The surface covered by the binder centred on one helix of the target and the loops at either end of it. The helix offered exposed hydrophobic side chains mixed with polar ones, the loop before it was rich in glycine, and the stretch after it carried negative charge. The target was a PTS system fructose IIA component family protein from Bacilli, and the binder was a three-helix minibinder of 66 residues.

Target sequence: MIGMILCGHGNFASGMYSAIKLIAGEQEDFATVDFSAGMSSEELKEQLLVQIAKTENGNGVVIFTDIPGGTPFNQAVLLSTENESVKIVSGTNLPLLLESSFKRDLSLTEFVSQALKSGAEGLKTFKIKETEPIREDSFGI

Starting binder: SHSYLSEYEAEELVQFLAEETIQLGPGYAKEIEELAEKAKKKLKSGEKSVAEVLKEFFKEIEKYAV

Predicted starting complex, target first:
Amino acid sequence: MIGMILCGHGNFASGMYSAIKLIAGEQEDFATVDFSAGMSSEELKEQLLVQIAKTENGNGVVIFTDIPGGTPFNQAVLLSTENESVKIVSGTNLPLLLESSFKRDLSLTEFVSQALKSGAEGLKTFKIKETEPIREDSFGI
Amino acid sequence: SHSYLSEYEAEELVQFLAEETIQLGPGYAKEIEELAEKAKKKLKSGEKSVAEVLKEFFKEIEKYAV
Repeated sequence: MIGMILCGHGNFASGMYSAIKLIAGEQEDFATVDFSAGMSSEELKEQLLVQIAKTENGNGVVIFTDIPGGTPFNQAVLLSTENESVKIVSGTNLPLLLESSFKRDLSLTEFVSQALKSGAEGLKTFKIKETEPIREDSFGI
Repeated sequence: SHSYLSEYEAEELVQFLAEETIQLGPGYAKEIEELAEKAKKKLKSGEKSVAEVLKEFFKEIEKYAV
């Protein structure tokens, strides 16, 4: 089963896991690392390394981060260049995480591909079908 | 510890990270671009390993990242 690590600014990771736990229950091989105020990049990297070792079981690990280009993302990307079993997903939302939690038996490559698709599909709005526009310039006189 | 990236892949990664970091902190765009160009020159020279250059770049860029 693919390992999962959430990592983001403040309580992003712990906050998202609290929602996952409420909806889907406790998760195995699933860790959170909060990038808190006053934490250095080196401390964050050390915590990520600990959680990779704890959640990796021969099937790979995916680190899910809040935003691309932030410190959590940059540290995760660096780690992935040193360990082929580590992949990254960023721009993480709750639909992405929940659907991914049900698909952990996929190959690592397919798991990442499906995670990105689930995240994009989870962004929705409700829109009432608009009526055909009336030509207002013809009626203003 | 060694990088699994080719030199070309490492150059593309350096450029990608610079662009994403600039998007979150555009006031540092010039500094971040200079760091990226320096790293790409080191990768092209071949005098340092891909892993060494990437570790240096990630360390240098961290003060500009959120």

Nothing was measured: the structures were predicted, and every statement about binding was inferred from them. In each round, mutations were made in the best binder so far, called the parent, and the result was compared with it.

Round 1 introduced K55R/F58L/V66L. In the binder's third helix, K55 had formed a salt bridge with target E82, and F58 had rested on target N74, V77 and L78. At the C-terminus, V66 had hydrogen-bonded through its backbone to target H9 and T71. The variant scored level with the parent and was not kept. R55 retained the salt bridge and reached L78, but lay near the target's positive K45, while L58 lost V77. L66 preserved the terminal bonds, presumably because they did not depend on the side chain.

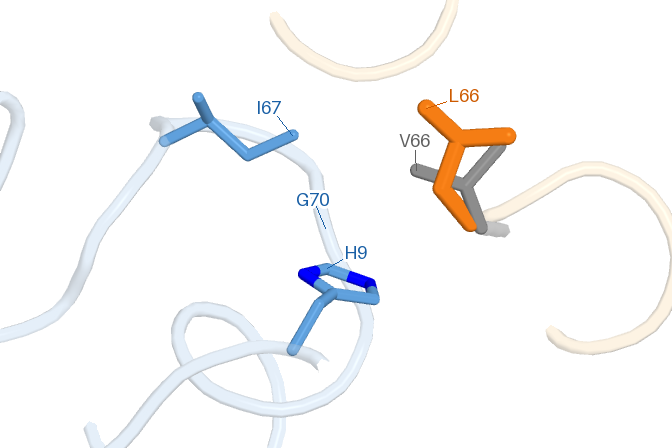
V66L near target H9, I67 and G70, with the old side chain in gray, the new one in orange and target residues in blue. Each close-up shows one of several predicted models, with close polar atoms joined by dashes; the text goes by what most predictions agree on, which may be fewer bonds.

Round 2 tried K44R/K55R/F58V, again replacing the lysine paired with target E82 and the phenylalanine on the target helix. K44, in the second helix, had no lasting contact. Computed binding went up, and this design became the parent. R55 behaved as before, V58 lay against target N74 and L78, and R44 stayed off the target. Since K55R had also appeared in the neutral first round, valine's compact shape might have mattered, but no mutation was tested alone.

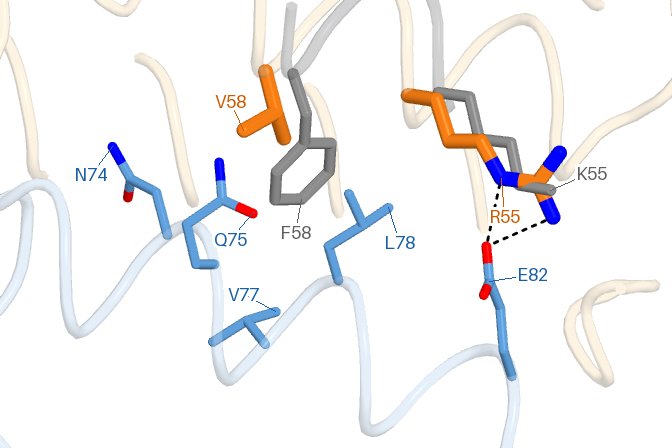
F58V and K55R beside target N74, Q75, V77, L78 and E82.

In round 3 came L5Y/L24E/I61F. L5, in the N-terminal loop, had leaned on target T81; L24, in the first helix, had covered target I67 and G69; and I61, in the third, had grazed target N74. The calculation strongly disfavored the combination. Y5 still met T81, but E24 kept only I67, and F61 settled on N74 while binder V58 lost it. A charge against a nonpolar patch and crowding by the new ring were both plausible costs.

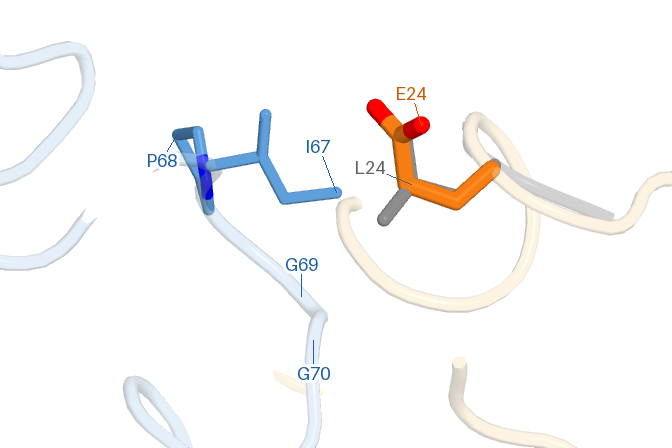
L24E next to target I67, P68, G69 and G70.

Round 4 paired T21L/V66D. T21, in the first helix, had only brushed target G69 and N74, and V66 had supplied the terminal backbone bonds. Computed binding did not move, so the parent stayed. L21 barely reached G69, while D66 used its side chain to bond with target H9 and T71. One set of hydrogen bonds had apparently been traded for another of similar worth.

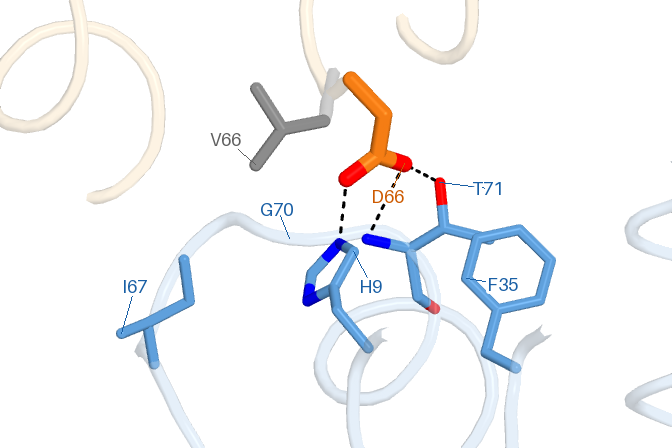
V66D among target H9, F35, I67, G70 and T71.

E47K, in round 5, reversed a charge in a binder loop that had no steady hold on the target. It scored about even with the parent and was dropped. The lysine found no partner either, suggesting that charge this far from the interface mattered little.

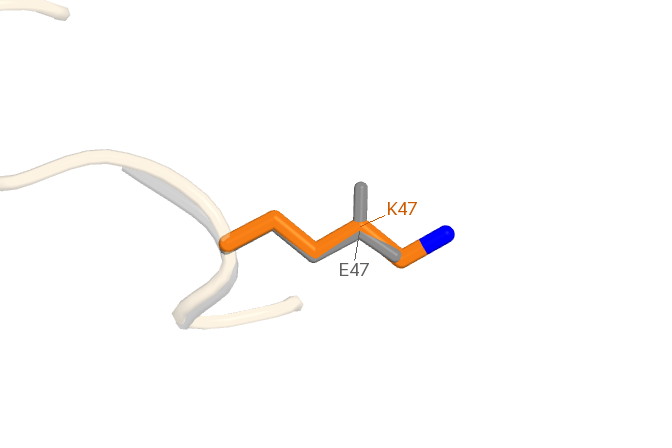
E47K, with no target residue near enough to be drawn.

Round 6 combined S3L/E20F/E62R. Near the N-terminus, S3 had hydrogen-bonded to the backbone of target T81. E20, in the first helix, had lain on target P68, and E62, in the third, had bonded to target S41. This design scored far below the parent. F20 added target F73, and R62 reached target T71 and the backbone of M39. L3 touched target E82 but could not replace the serine's bond, and neighbouring Y4 lost its backbone bond to T81 and its contacts with target E82 and N83. The loosened N-terminal loop might have outweighed the gains.

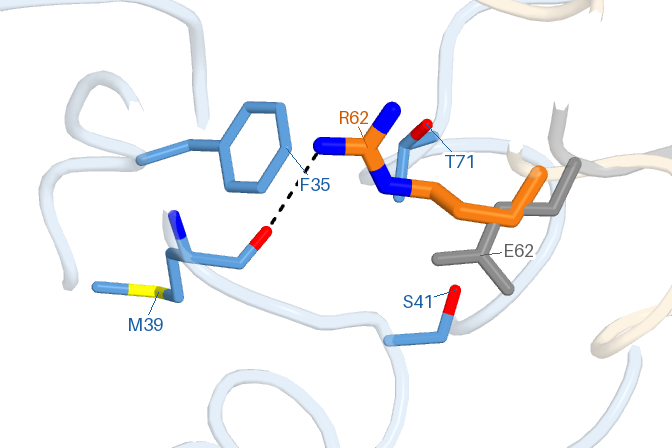
E62R with target F35, M39, S41 and T71.

Round 7 enlarged two third-helix residues with L54Y/V58L. L54 had touched target T81, and V58 target N74 and L78. Computed binding fell sharply. Both new side chains touched only L78, binder R55 lost that residue, and S3 lost its bond to T81. Leucine at 58 had been tolerated in round 1, so the tyrosine, or the two together, probably crowded this spot.

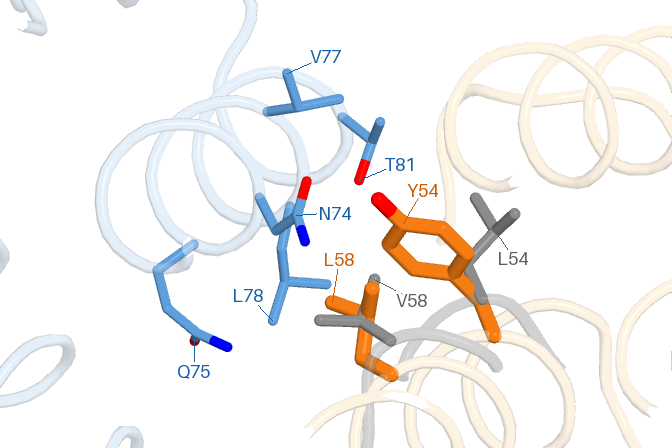
L54Y and V58L facing target N74, Q75, V77, L78 and T81.

The mutations of round 8, F16W/E20S, lay in the first helix, where F16 had met target F73 and E20 target P68. The calculation had no real preference, and the parent was retained. W16 and S20 each kept the same partner. The site seemed to accept a larger aromatic ring, and the contact with proline did not appear to need a charge.

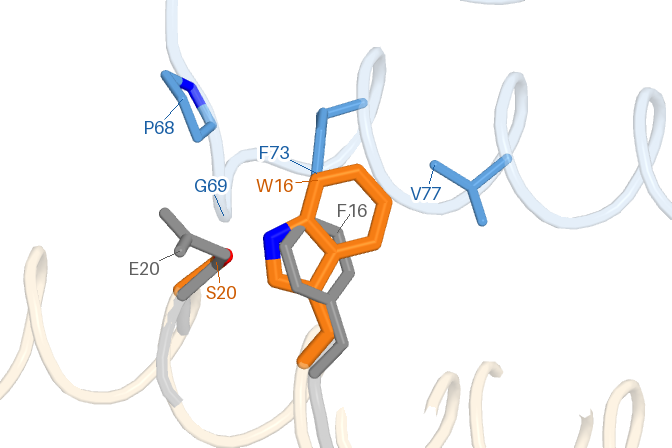
F16W and E20S near target P68, G69, F73 and V77.

Round 9 tested L17D/E20S/E62P. L17 had sat against target F73 and V77, E20 against P68, and E62 had bonded to target S41. The variant was heavily disfavored by the calculation. S20 again kept P68, but D17 scarcely touched F73 and N74, and P62 met S41 without a hydrogen bond. With E20S tolerated earlier, suspicion fell on the other two: aspartate put a charge on a hydrophobic patch, and proline tends to disrupt helices.

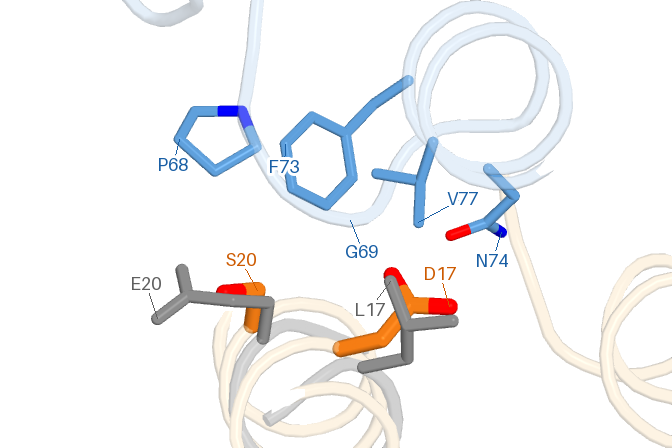
L17D and E20S opposite target P68, G69, F73, N74 and V77.

Round 10 made the single mutation E62N, replacing the glutamate bonded to target S41. It scored above the parent and was carried forward. N62 nestled against target S41 and T71 and hydrogen-bonded to N74 and Q75. Binder T21 also gained a bond to N74, and V58 reached Q75, although L54 slipped from T81. The gain belonged to this mutation, probably because a short, neutral amide can both donate and accept hydrogen bonds among polar neighbours.

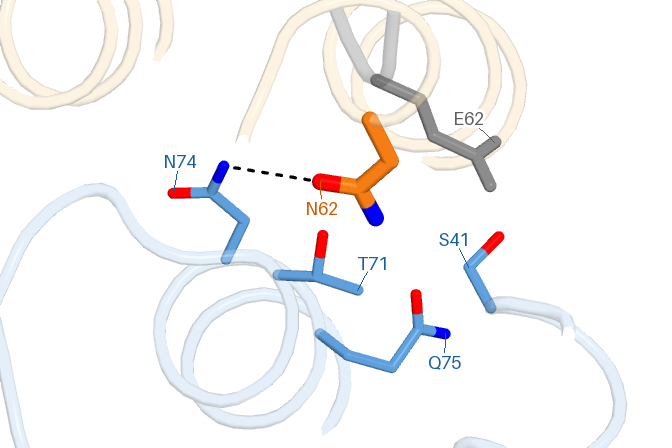
E62N amid target S41, T71, N74 and Q75.

In round 11, S1D altered the binder's first residue, which had just grazed target E82. Computed binding was essentially unchanged, and the serine stayed. D1 made no steady contact, so the tip of the chain seemed to contribute little.

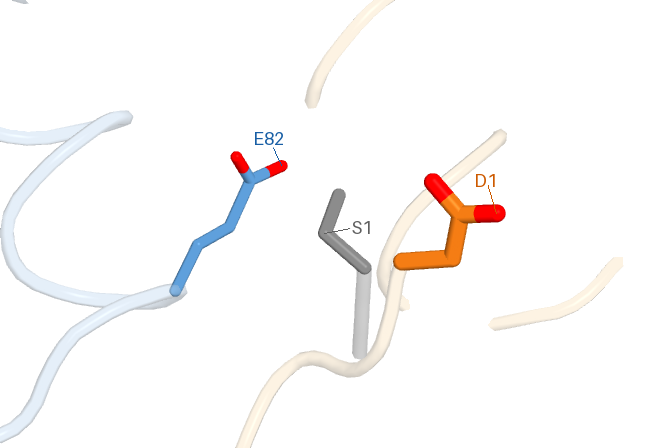
S1D and target E82.

Round 12 tried L24F, at the leucine covering target I67 and G69. The mutation was neither favored nor disfavored, and was left behind. F24 kept I67 and exchanged G69 for P68, while binder A65 came against target G70. Either hydrophobic side chain apparently served this patch.

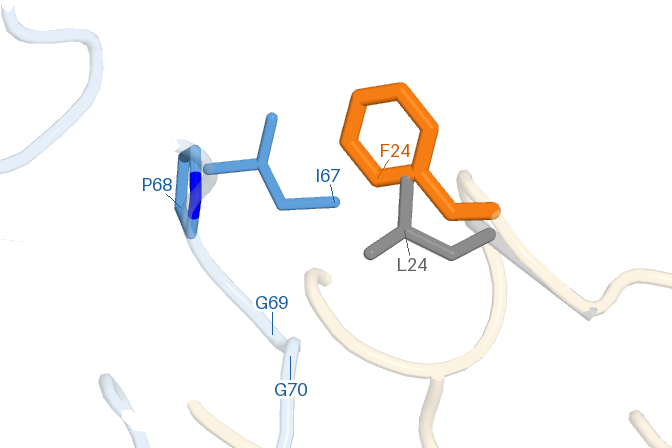
L24F beside target I67, P68, G69 and G70.

Round 13 applied S1P/S3E to the N-terminal loop, where S1 had lightly touched target E82 and S3 had bonded to the backbone of T81. Computed binding went down. Neither new residue held the target, and binder Y4 again lost its backbone bond to T81 and its contact with N83. As in round 6, removing the serine might have unsettled the loop, and the acidic target surface nearby might also have repelled glutamate.

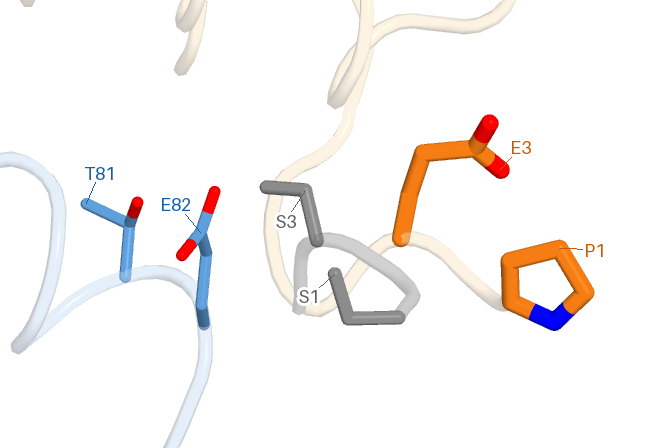
S1P and S3E near target T81 and E82.

Round 14 brought G25Q/I61L. G25, in the loop after the first helix, had made no regular contact, and I61 had barely reached target N74. The calculation favored the pair, which became the new parent. Q25 stayed clear of the target, L61 still only grazed N74, and binder V58 lost Q75. The contacts did not explain the gain; a change within the binder's own fold was one possibility.

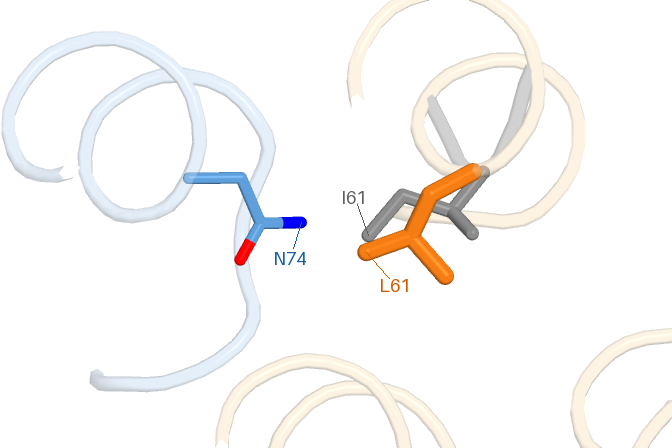
I61L next to target N74.

In round 15 the mutations were L17Y/L24K/A65I. L17 had rested on target F73, N74 and V77, and L24 on I67 and G69, while A65, near the C-terminus, had skimmed target G69, G70, T71 and N74. The design scored well below the parent, by a large margin. The binder could not be placed reliably, so no new contacts could be read. Bulk at 17 or 65, or charge at 24, could each have been responsible.

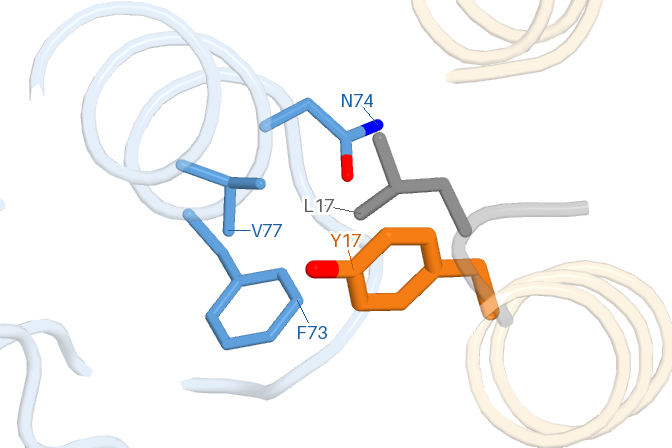
L17Y with target F73, N74 and V77.

Round 16 used S3H/L5T/L54Y. L5 had leaned on target T81, S3 had by now only brushed it, and L54 had faintly touched L78 and T81. This set was disfavored by the calculation. Y54 lay against T81, but H3 and T5 had no steady contact, and Y4 lost its backbone bond and its contacts with target E82 and N83. Release of the N-terminal loop was again a likely cause, though the tyrosine could have contributed.

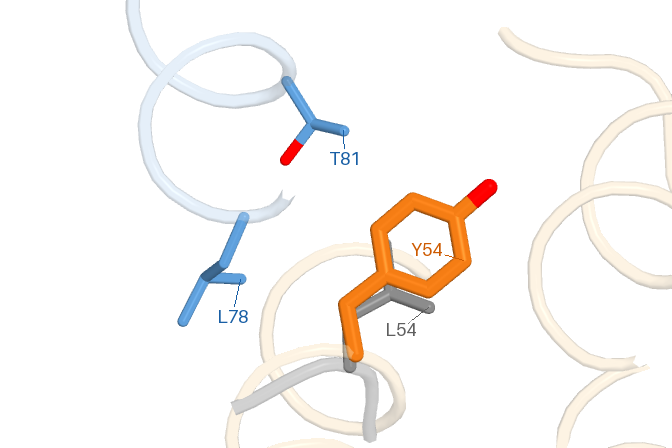
L54Y beside target L78 and T81.

The best design was therefore the one from round 14, carrying G25Q/K44R/K55R/F58V/I61L/E62N. It scored far above the starting binder, and its interface was predicted with confidence.

Final binder: SHSYLSEYEAEELVQFLAEETIQLQPGYAKEIEELAEKAKKKLRSGEKSVAEVLREFVKELNKYAV

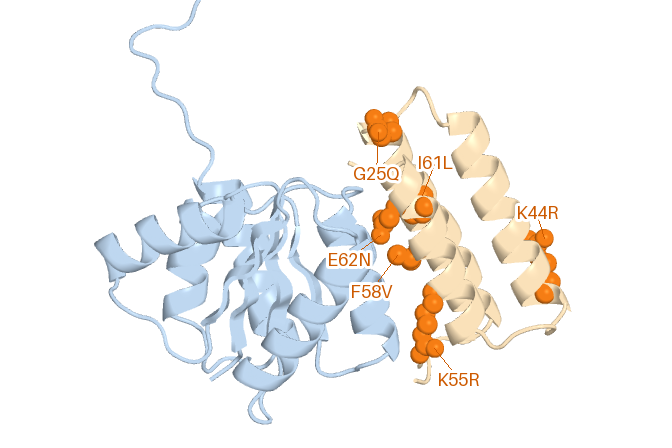
The whole final complex, with the target in pale blue, the binder in pale orange and side chains that differ from the start as orange spheres.

For this target, the predictions favored a hydrophobic first helix: binder L13, F16 and L17 over target F73 and V77, and leucine or phenylalanine at 24 against target I67. On the third helix they favored a compact valine at 58 and a positive residue at 55 to pair with target E82. The clearest single preference was asparagine at 62, which in the best design joined binder T21 in hydrogen bonding to target N74. Both ends of the binder held on through backbone bonds, Y4 to target T81 and V66 to target H9 and T71, with position 66 tolerating varied side chains.

The calculation disfavored every design that replaced S3 or L17, put a charge at 24, placed tyrosine at 54, or used arginine or proline at 62. Those mutations always came with others, so they marked risks to avoid without proving individual causes.